The starting design is an antibody Fv that sits across helices and loops of a putative transcriptional regulator from Lactococcus.

Target sequence: MEQESKFYLRLKSLSSDLGKSINQVEKELGYSRNALHNYNENHMPSALRLIELSDYFEVSPNYLIGKSDVLNSNKLCLNDMFDNLSLNEKMELFSICTRWVISKGEA

Starting design: VH: QVQLVQSGAEVKKPGASVKVSCKASGYDFYYYRIHWVRQAPGQGLEWMGRISPFFGLTKYAPRLQDRVTMTRDTSTSTVYMELSSLRSEDTAVYYCARLPRRLRYSDSVWGQGTTVTVSS VL: DVVMTQSPLSLPVTLGQPASISCKSSQSLLNNNSNNQLNWFQQRPGQSPRRLIYKASILDSGVPDRFSGSGSGTDFTLKISRVEAEDVGVYYCMQMFYAPTTFGQGTRLEIK

Modelled complex:
Amino acid sequence: MEQESKFYLRLKSLSSDLGKSINQVEKELGYSRNALHNYNENHMPSALRLIELSDYFEVSPNYLIGKSDVLNSNKLCLNDMFDNLSLNEKMELFSICTRWVISKGEA
Amino acid sequence: QVQLVQSGAEVKKPGASVKVSCKASGYDFYYYRIHWVRQAPGQGLEWMGRISPFFGLTKYAPRLQDRVTMTRDTSTSTVYMELSSLRSEDTAVYYCARLPRRLRYSDSVWGQGTTVTVSS
Amino acid sequence: DVVMTQSPLSLPVTLGQPASISCKSSQSLLNNNSNNQLNWFQQRPGQSPRRLIYKASILDSGVPDRFSGSGSGTDFTLKISRVEAEDVGVYYCMQMFYAPTTFGQGTRLEIK
């Protein structure tokens, strides 16, 4: 018997708490059938999928991927998170944020 | 204590835009959707849309999607609702609300409301 | 969209007497855990809405126990065992189990 991933166990727990099956969650998110069941073998989601699941369940991405045992982060200040990034990580974050701003059409 | 504080009343002419702010405090702003609900005088509650602050993901009521824009400023824990091309029918009290999908004790919070009056 | 239908829309009540408000949803709000995802809100005159009841029957923080909720699936009832002057306002049922979030039309409770 294979050990289910922490990510998949958390998906199941969060779905159960809402009273929805994994299939129902897939349908509501517009995913293909079994798209979420594929994570039962310790696979990690894409960034887009992690974002959508974090939004759907209203929990931190770090909780979903097992980097935190706290359901939601209590940190309200992004400055501390930013300060702990390497220069390369800061540059990557800037690129991601810039691309997002351009895609929303904001001046 | 969990709080949502909205900007003050607005008076606008038809065709203008209004932008209402909603400042959140007392909880983790990133992980809870903020809904916008309006109420015309003497009428019921009309859901306008919601925003998820962490990634700025939005969903709007189809009737309003061409005129409504919701944004957030994570540095000030504030969400904004902008309604353009105002009509007299848009005269209403506009509420922001934290209404978590996962229903829990004491988790529903509403702003105090912002009156927007659209008149010639 | 899930349609939420309340009755009555206007409810004059004598002080101290019971009140009952009905809400019917166009789709079942019963989830896989046998919990009904129905909310009741109160809006007092000049105030923001306040949640009274969630999951059809669970009283929210600070809500007096003269309020109660019952029902399942598509049919739900809010009851006030003895109406007090402070209970004047409009009562809404609401669901967010299905997208989009939808409200009932509201029931205006008034003291005769």

Numbering is sequential along each chain. Heavy-chain Arg33, Arg50 and Ser52 converge on target Asp55, while heavy-chain Tyr31, Phe54 and Phe55 cover the surface around target Val59 and Pro61. CDR-H3 reaches target Asp17, Leu18 and Glu58, and the light chain follows the target backbone from Ser16 to Lys20. All structures and binding effects here are computed estimates that await experimental confirmation.

The first mutant, heavy-chain Arg50His with Arg102Ala, is predicted to weaken binding. In the starting design, Arg50 in CDR-H2 forms a salt bridge with target Asp55, and Arg102 in CDR-H3 forms one with target Asp17 while lying against Leu18. The mutant has no reliable modelled pose. Shorter side chains may give up both charge pairing and packing, but their effects cannot be separated. The starting design remains the template, the best design so far on which each mutant is built.

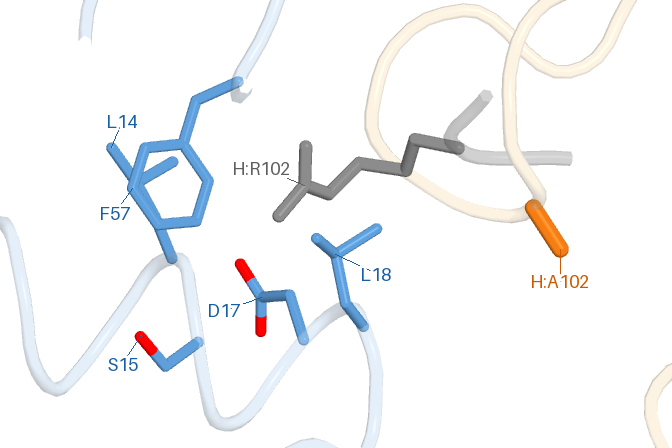
Heavy-chain Arg102Ala near target Leu14, Asp17, Leu18 and Phe57, with the old side chain gray, the new one orange and the target blue. In every panel, a dashed line is a polar contact in that particular model; the discussion ignores those that don't recur across predictions.

Introducing heavy-chain Ser52Lys decreases the predicted affinity. This CDR-H2 serine hydrogen-bonds to target Asp55, and the lysine mutant cannot be placed with confidence. A positive charge beside an aspartate sounds attractive, but heavy-chain Arg33 and Arg50 already attend to it, so a long lysine probably crowds the site.

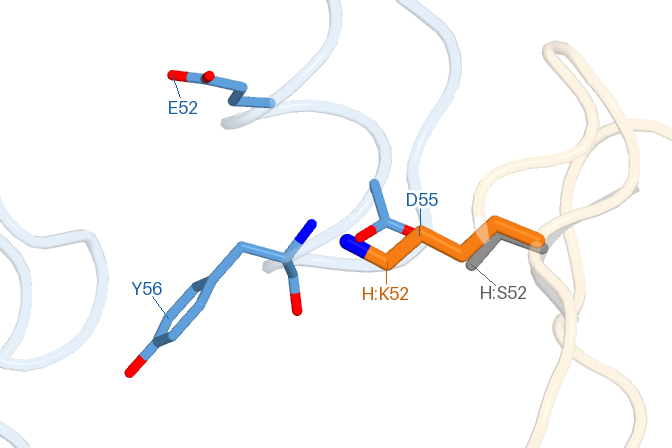
Heavy-chain Ser52Lys laid onto the template's pose, near target Glu52, Asp55 and Tyr56.

For heavy-chain Tyr30Met with light-chain Asn33Tyr, the predicted outcome is a loss of affinity. Tyr30 in CDR-H1 has no steady contact with the target, whereas Asn33 in CDR-L1 hydrogen-bonds to the backbone of target Ser16. Replacing that compact amide with a ring is the likelier cause, though the mutant gives no dependable structure to check.

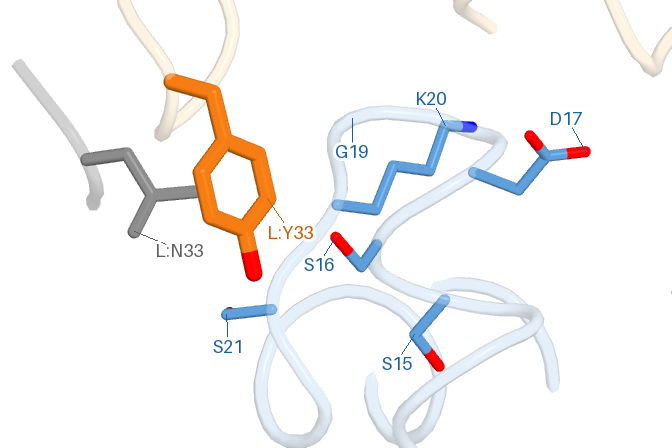
Light-chain Asn33Tyr beside target Ser16, Asp17, Gly19 and Lys20.

Applied together, heavy-chain Arg102Met and Leu103Glu are predicted to benefit binding. Position 102 gives up its salt bridge to target Asp17, and methionine nestles among target Leu14, Asp17, Leu18 and Phe57, a largely hydrophobic patch that plausibly suits a flexible, uncharged side chain. Leu103 had no steady contact, and Glu103 only grazes target Asp17. Nearby, heavy-chain Arg104 and Tyr105 gain hydrogen bonds to target Glu58 as heavy-chain Arg101 loses one, so a resettling of CDR-H3 may also contribute. Both mutations enter the template.

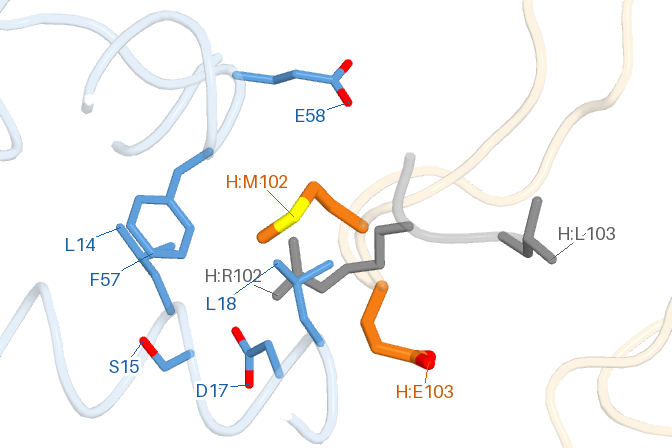
Heavy-chain Arg102Met and Leu103Glu with target Leu14, Asp17, Leu18 and Phe57.

Heavy-chain Arg104Ala makes for a worse predicted binder. In the template, this CDR-H3 arginine hydrogen-bonds to the backbone of target Phe57 and Glu58 and rests against Glu58 and Leu71. The mutant's pose is uncertain, but a methyl group offers neither the reach nor the hydrogen-bond donors, which probably explains the loss.

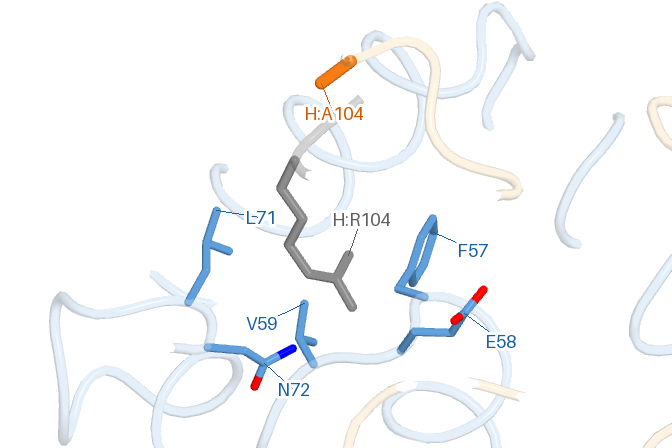
Heavy-chain Arg104Ala laid onto the template's pose, near target Phe57, Glu58 and Leu71.

The combination of heavy-chain Arg33Lys and Phe55Val with light-chain Asn33Tyr is worth a look, because it greatly impairs predicted binding. Arg33 in CDR-H1 hydrogen-bonds to the backbone of target Asp55 and contacts Glu58, Phe55 in CDR-H2 covers target Ile51 and Pro61, and light-chain Asn33 holds the backbone of target Ser16. No trustworthy pose emerges. Valine would cover less hydrophobic surface, and the light-chain tyrosine again appears in a weaker mutant, but no one mutation can be blamed.

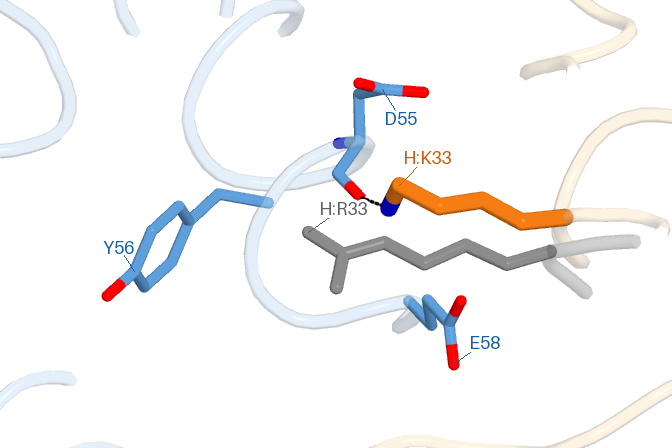
Heavy-chain Arg33Lys beside target Asp55, Tyr56 and Glu58.

Heavy-chain Tyr32Arg is predicted to strengthen binding. The CDR-H1 tyrosine only brushes target Glu58, Asn72 and Asn74, while arginine forms a salt bridge with Glu58 and lies against Asn72. Turning a marginal contact into a charge pair seems to outweigh the hydrogen bonds to that glutamate lost by heavy-chain Arg104 and Tyr105. Heavy-chain Tyr31 also takes over from Phe54 against target Pro61. This mutant becomes the template.

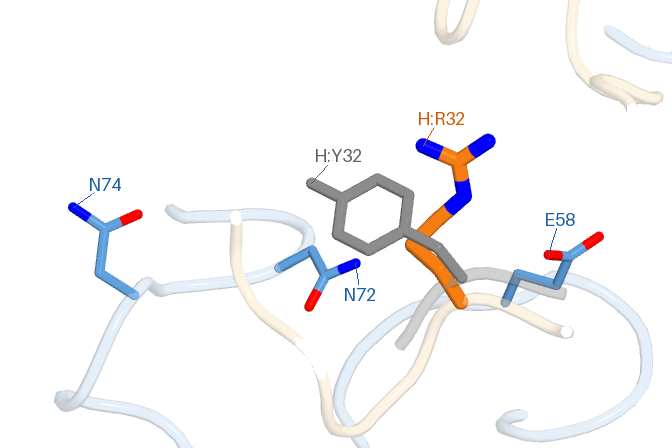
Heavy-chain Tyr32Arg with target Glu58, Asn72 and Asn74.

Introducing heavy-chain Arg33Gln and Glu103Leu with light-chain Phe97Met lowers the computed affinity. Gln33 hydrogen-bonds to target Asp55 but cannot keep arginine's salt bridge. Leu103 removes a like-charge pairing with target Asp17, yet loses a backbone hydrogen bond to it. In CDR-L3, Met97 keeps the backbone hydrogen bond to target Lys20 without the packing that the ring supplied. These losses may add up, and the template is kept.

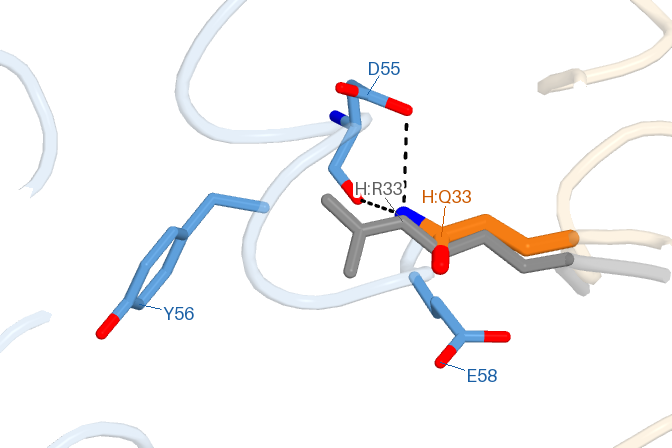
Heavy-chain Arg33Gln beside target Asp55, Tyr56 and Glu58.

For heavy-chain Arg33Tyr and Arg50Ser with light-chain Asn33Tyr, the prediction is a large loss of affinity. Both arginines form salt bridges with target Asp55 in the template, and neither replacement is charged. The mutant cannot be positioned reliably. Stripping the aspartate of its positive partners is a reasonable explanation, although the light-chain bond to target Ser16 is again at risk too.

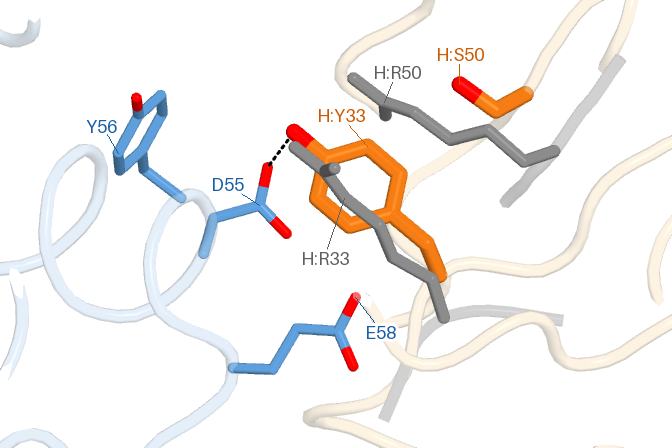
Heavy-chain Arg33Tyr and Arg50Ser near target Asp55, Tyr56 and Glu58.

Applied to the template, heavy-chain Asp28Asn, Arg104Lys and Tyr105Trp are predicted to be detrimental to binding. Arg104 by now hydrogen-bonds to target Ser13 and Tyr63, forms a salt bridge with Asp17 and touches Leu71. Lysine retains only packing and a backbone hydrogen bond with Asp17. Together with the alanine mutant, this suggests that arginine's broad guanidinium group matters beyond its charge. Trp105 also trades a hydrogen bond to the backbone of target Glu58 for packing on Val59 and Asn72, and Asn28 in CDR-H1 lets go of target Asn72 and Asn74, so the cause may be shared.

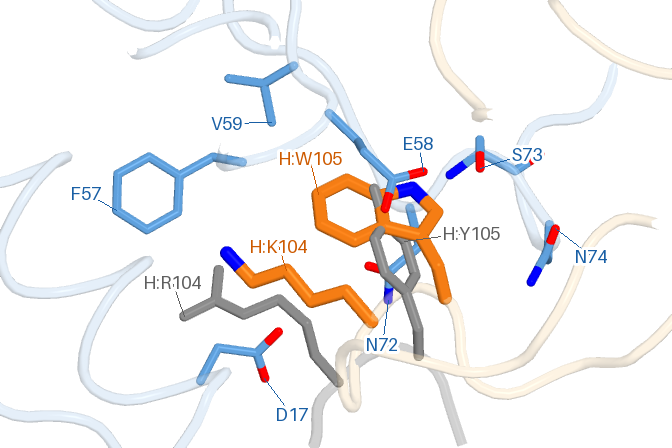
Heavy-chain Arg104Lys and Tyr105Trp with target Asp17, Glu58, Val59 and Asn72.

Heavy-chain Tyr31Arg is expected to make for a worse binder. The tyrosine spreads over target Val59, Ser60, Pro61 and Asn72, of which arginine reaches only Asn72. This uncharged surface appears to prefer a flat ring, and a new salt bridge from heavy-chain Arg101 to target Glu58 does not compensate. The same substitution thus has opposite effects at neighboring positions.

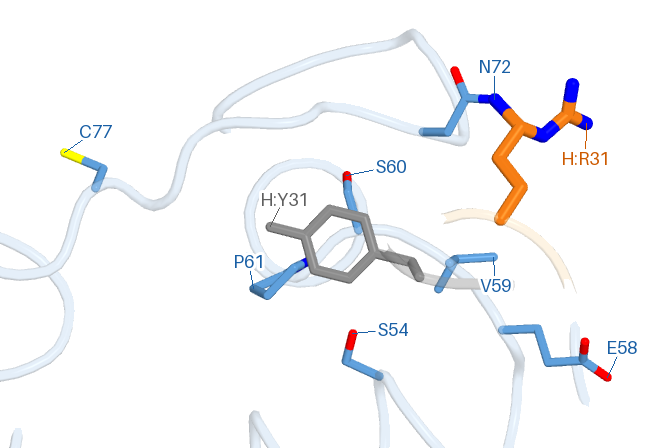
Heavy-chain Tyr31Arg near target Val59, Ser60, Pro61 and Asn72.

Light-chain Asn31Leu deserves a look, because it sharply impairs modelled binding. Both side chains sit in CDR-L1 against target Gly19, so the local contacts do not explain the result. Farther away, heavy-chain Arg50 loses its salt bridge to target Asp55 and heavy-chain Glu103 leaves target Asp17. The asparagine may help set how the whole Fv is seated.

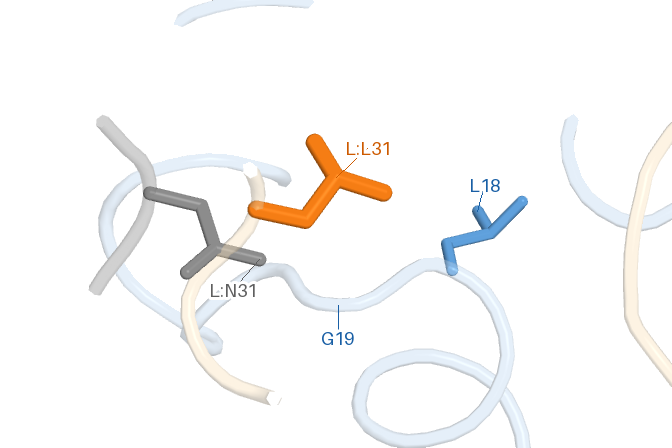
Light-chain Asn31Leu beside target Leu18 and Gly19.

Heavy-chain Arg33His and Leu57Phe with light-chain Asn32Tyr are predicted to strengthen binding. His33 gives up the salt bridge to target Asp55 but hydrogen-bonds to it and packs against both Asp55 and Glu58, while heavy-chain Arg50 still supplies a charge. A positive residue at heavy-chain 33 is therefore apparently dispensable. In CDR-H2, the new phenylalanine keeps leucine's contact with target Asp55 and extends to hydrophobic Ile51. Light-chain Tyr32 preserves the backbone hydrogen bond with target Gly19, loses a hydrogen bond to Gln24 and lies along Lys20 and Ser21. Broader packing by rings is a plausible common theme, though none is tested alone. All three mutations enter the template.

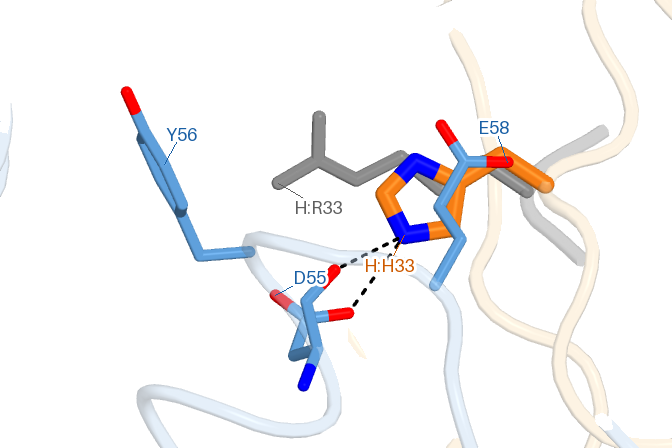
Heavy-chain Arg33His beside target Asp55, Tyr56 and Glu58.

Introducing heavy-chain Tyr31Val and Arg32Asn greatly decreases the predicted affinity. Tyr31 covers target Val59, Ser60, Pro61, Asn72 and Asn74 and hydrogen-bonds to Asn74, whereas valine touches just Glu58 and Val59. Asn32 reduces the salt bridge with target Glu58 to a hydrogen bond. Heavy-chain Arg50 and Arg101 lose their salt bridges as well, suggesting that this part of CDR-H1 supports contacts beyond its own.

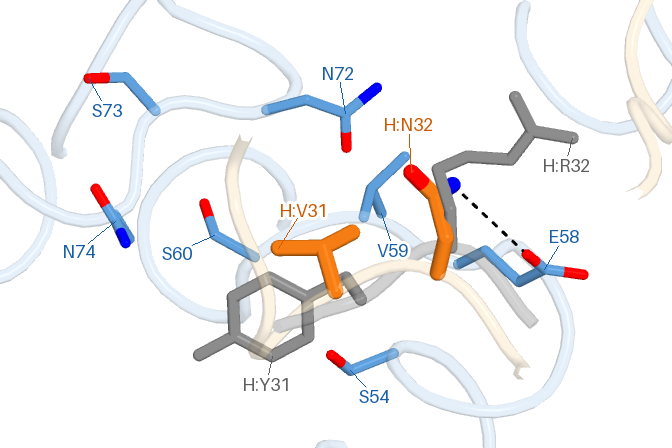
Heavy-chain Tyr31Val and Arg32Asn with target Glu58, Val59, Asn72 and Asn74.

For heavy-chain Arg101Glu with light-chain Tyr32Asn, the computed outcome is a large loss of affinity. Arg101 in CDR-H3 forms a salt bridge with target Glu58, hydrogen-bonds to the backbone of Tyr56 and leans on Leu18. Glutamate escapes arginine's like-charge approach to target Lys20, but forfeits those contacts and puts a negative charge beside Glu58. That repulsion is a likely contributor, though the light-chain reversion also surrenders packing on target Lys20 and Ser21.

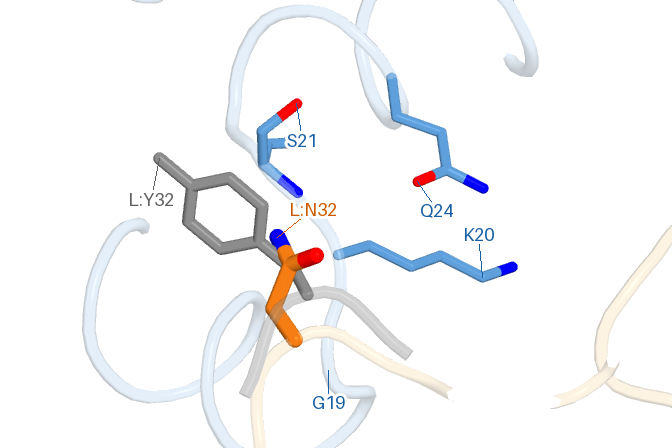
Light-chain Tyr32Asn near target Gly19, Lys20, Ser21 and Gln24.

Applied together, heavy-chain Asp28Asn, Phe57Leu and Arg101Pro are predicted to harm binding. Asp28 contacts only target Ser73, while Asn28 hydrogen-bonds along Asn72, Ser73 and Asn74, although heavy-chain Tyr30 and Tyr31 lose their hold on that last residue. Leu57 no longer reaches target Ile51, and Pro101 merely rests against target Glu58, with no salt bridge. The new hydrogen bonds seem not to repay the lost charge pairing and packing, and the template stands.

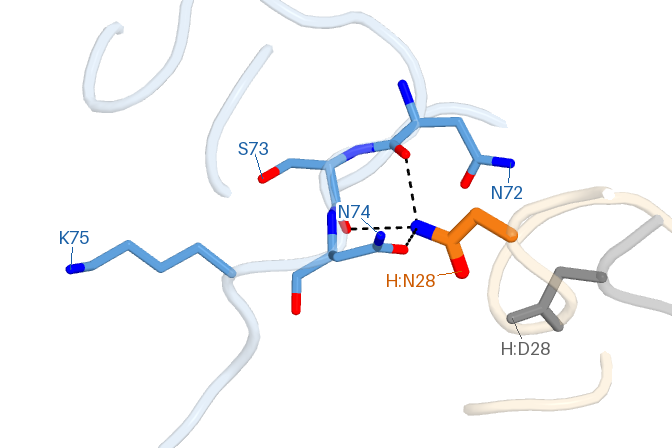
Heavy-chain Asp28Asn beside target Asn72, Ser73, Asn74 and Lys75.

The best design overall carries heavy-chain Tyr32Arg, Arg33His, Leu57Phe, Arg102Met and Leu103Glu, plus light-chain Asn32Tyr. It is predicted to bind far better than the starting design, and its interface is modelled with confidence.

Final design: VH: QVQLVQSGAEVKKPGASVKVSCKASGYDFYYRHIHWVRQAPGQGLEWMGRISPFFGFTKYAPRLQDRVTMTRDTSTSTVYMELSSLRSEDTAVYYCARLPRMERYSDSVWGQGTTVTVSS VL: DVVMTQSPLSLPVTLGQPASISCKSSQSLLNYNSNNQLNWFQQRPGQSPRRLIYKASILDSGVPDRFSGSGSGTDFTLKISRVEAEDVGVYYCMQMFYAPTTFGQGTRLEIK

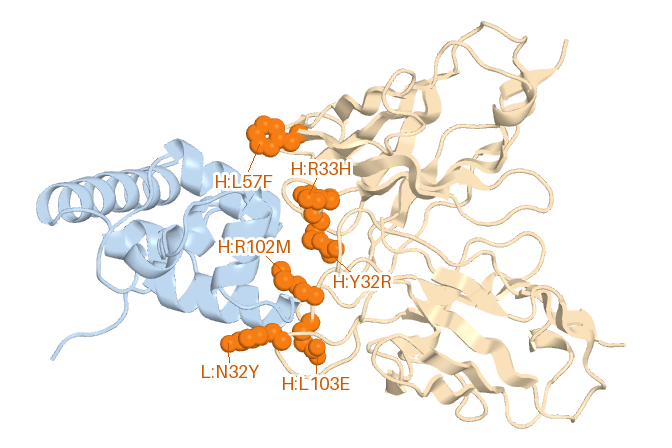
The whole final complex, with the target pale blue, the binder pale orange and the side chains that differ from the start as orange spheres.

The predictions favor a binder that meets the target's acidic residues with well-placed arginines: heavy-chain 32 and 101 at target Glu58, heavy-chain 50 at target Asp55, and heavy-chain 104 at target Asp17. Single mutations support arginine at 32 and 104, while the case for 50 and 101 rests on combinations. Around target Asp55, they favor a small hydrogen-bonding serine at heavy-chain 52 and accept histidine at heavy-chain 33.

Beside these charges, the predictions favor broad packing. The clearest case is tyrosine at heavy-chain 31, over target Val59 to Pro61. Combined mutants also point to phenylalanines at heavy-chain 55 and 57 against target Ile51, methionine at heavy-chain 102 against target Leu14 and Leu18, and aromatic rings at light-chain 32 and 97 along target Lys20. Light-chain 31, and probably 33, are best left as asparagine. The changes to avoid are crowding target Asp55 with a lysine, removing all its positive partners, placing an acid beside target Glu58, and shrinking side chains that span several target residues.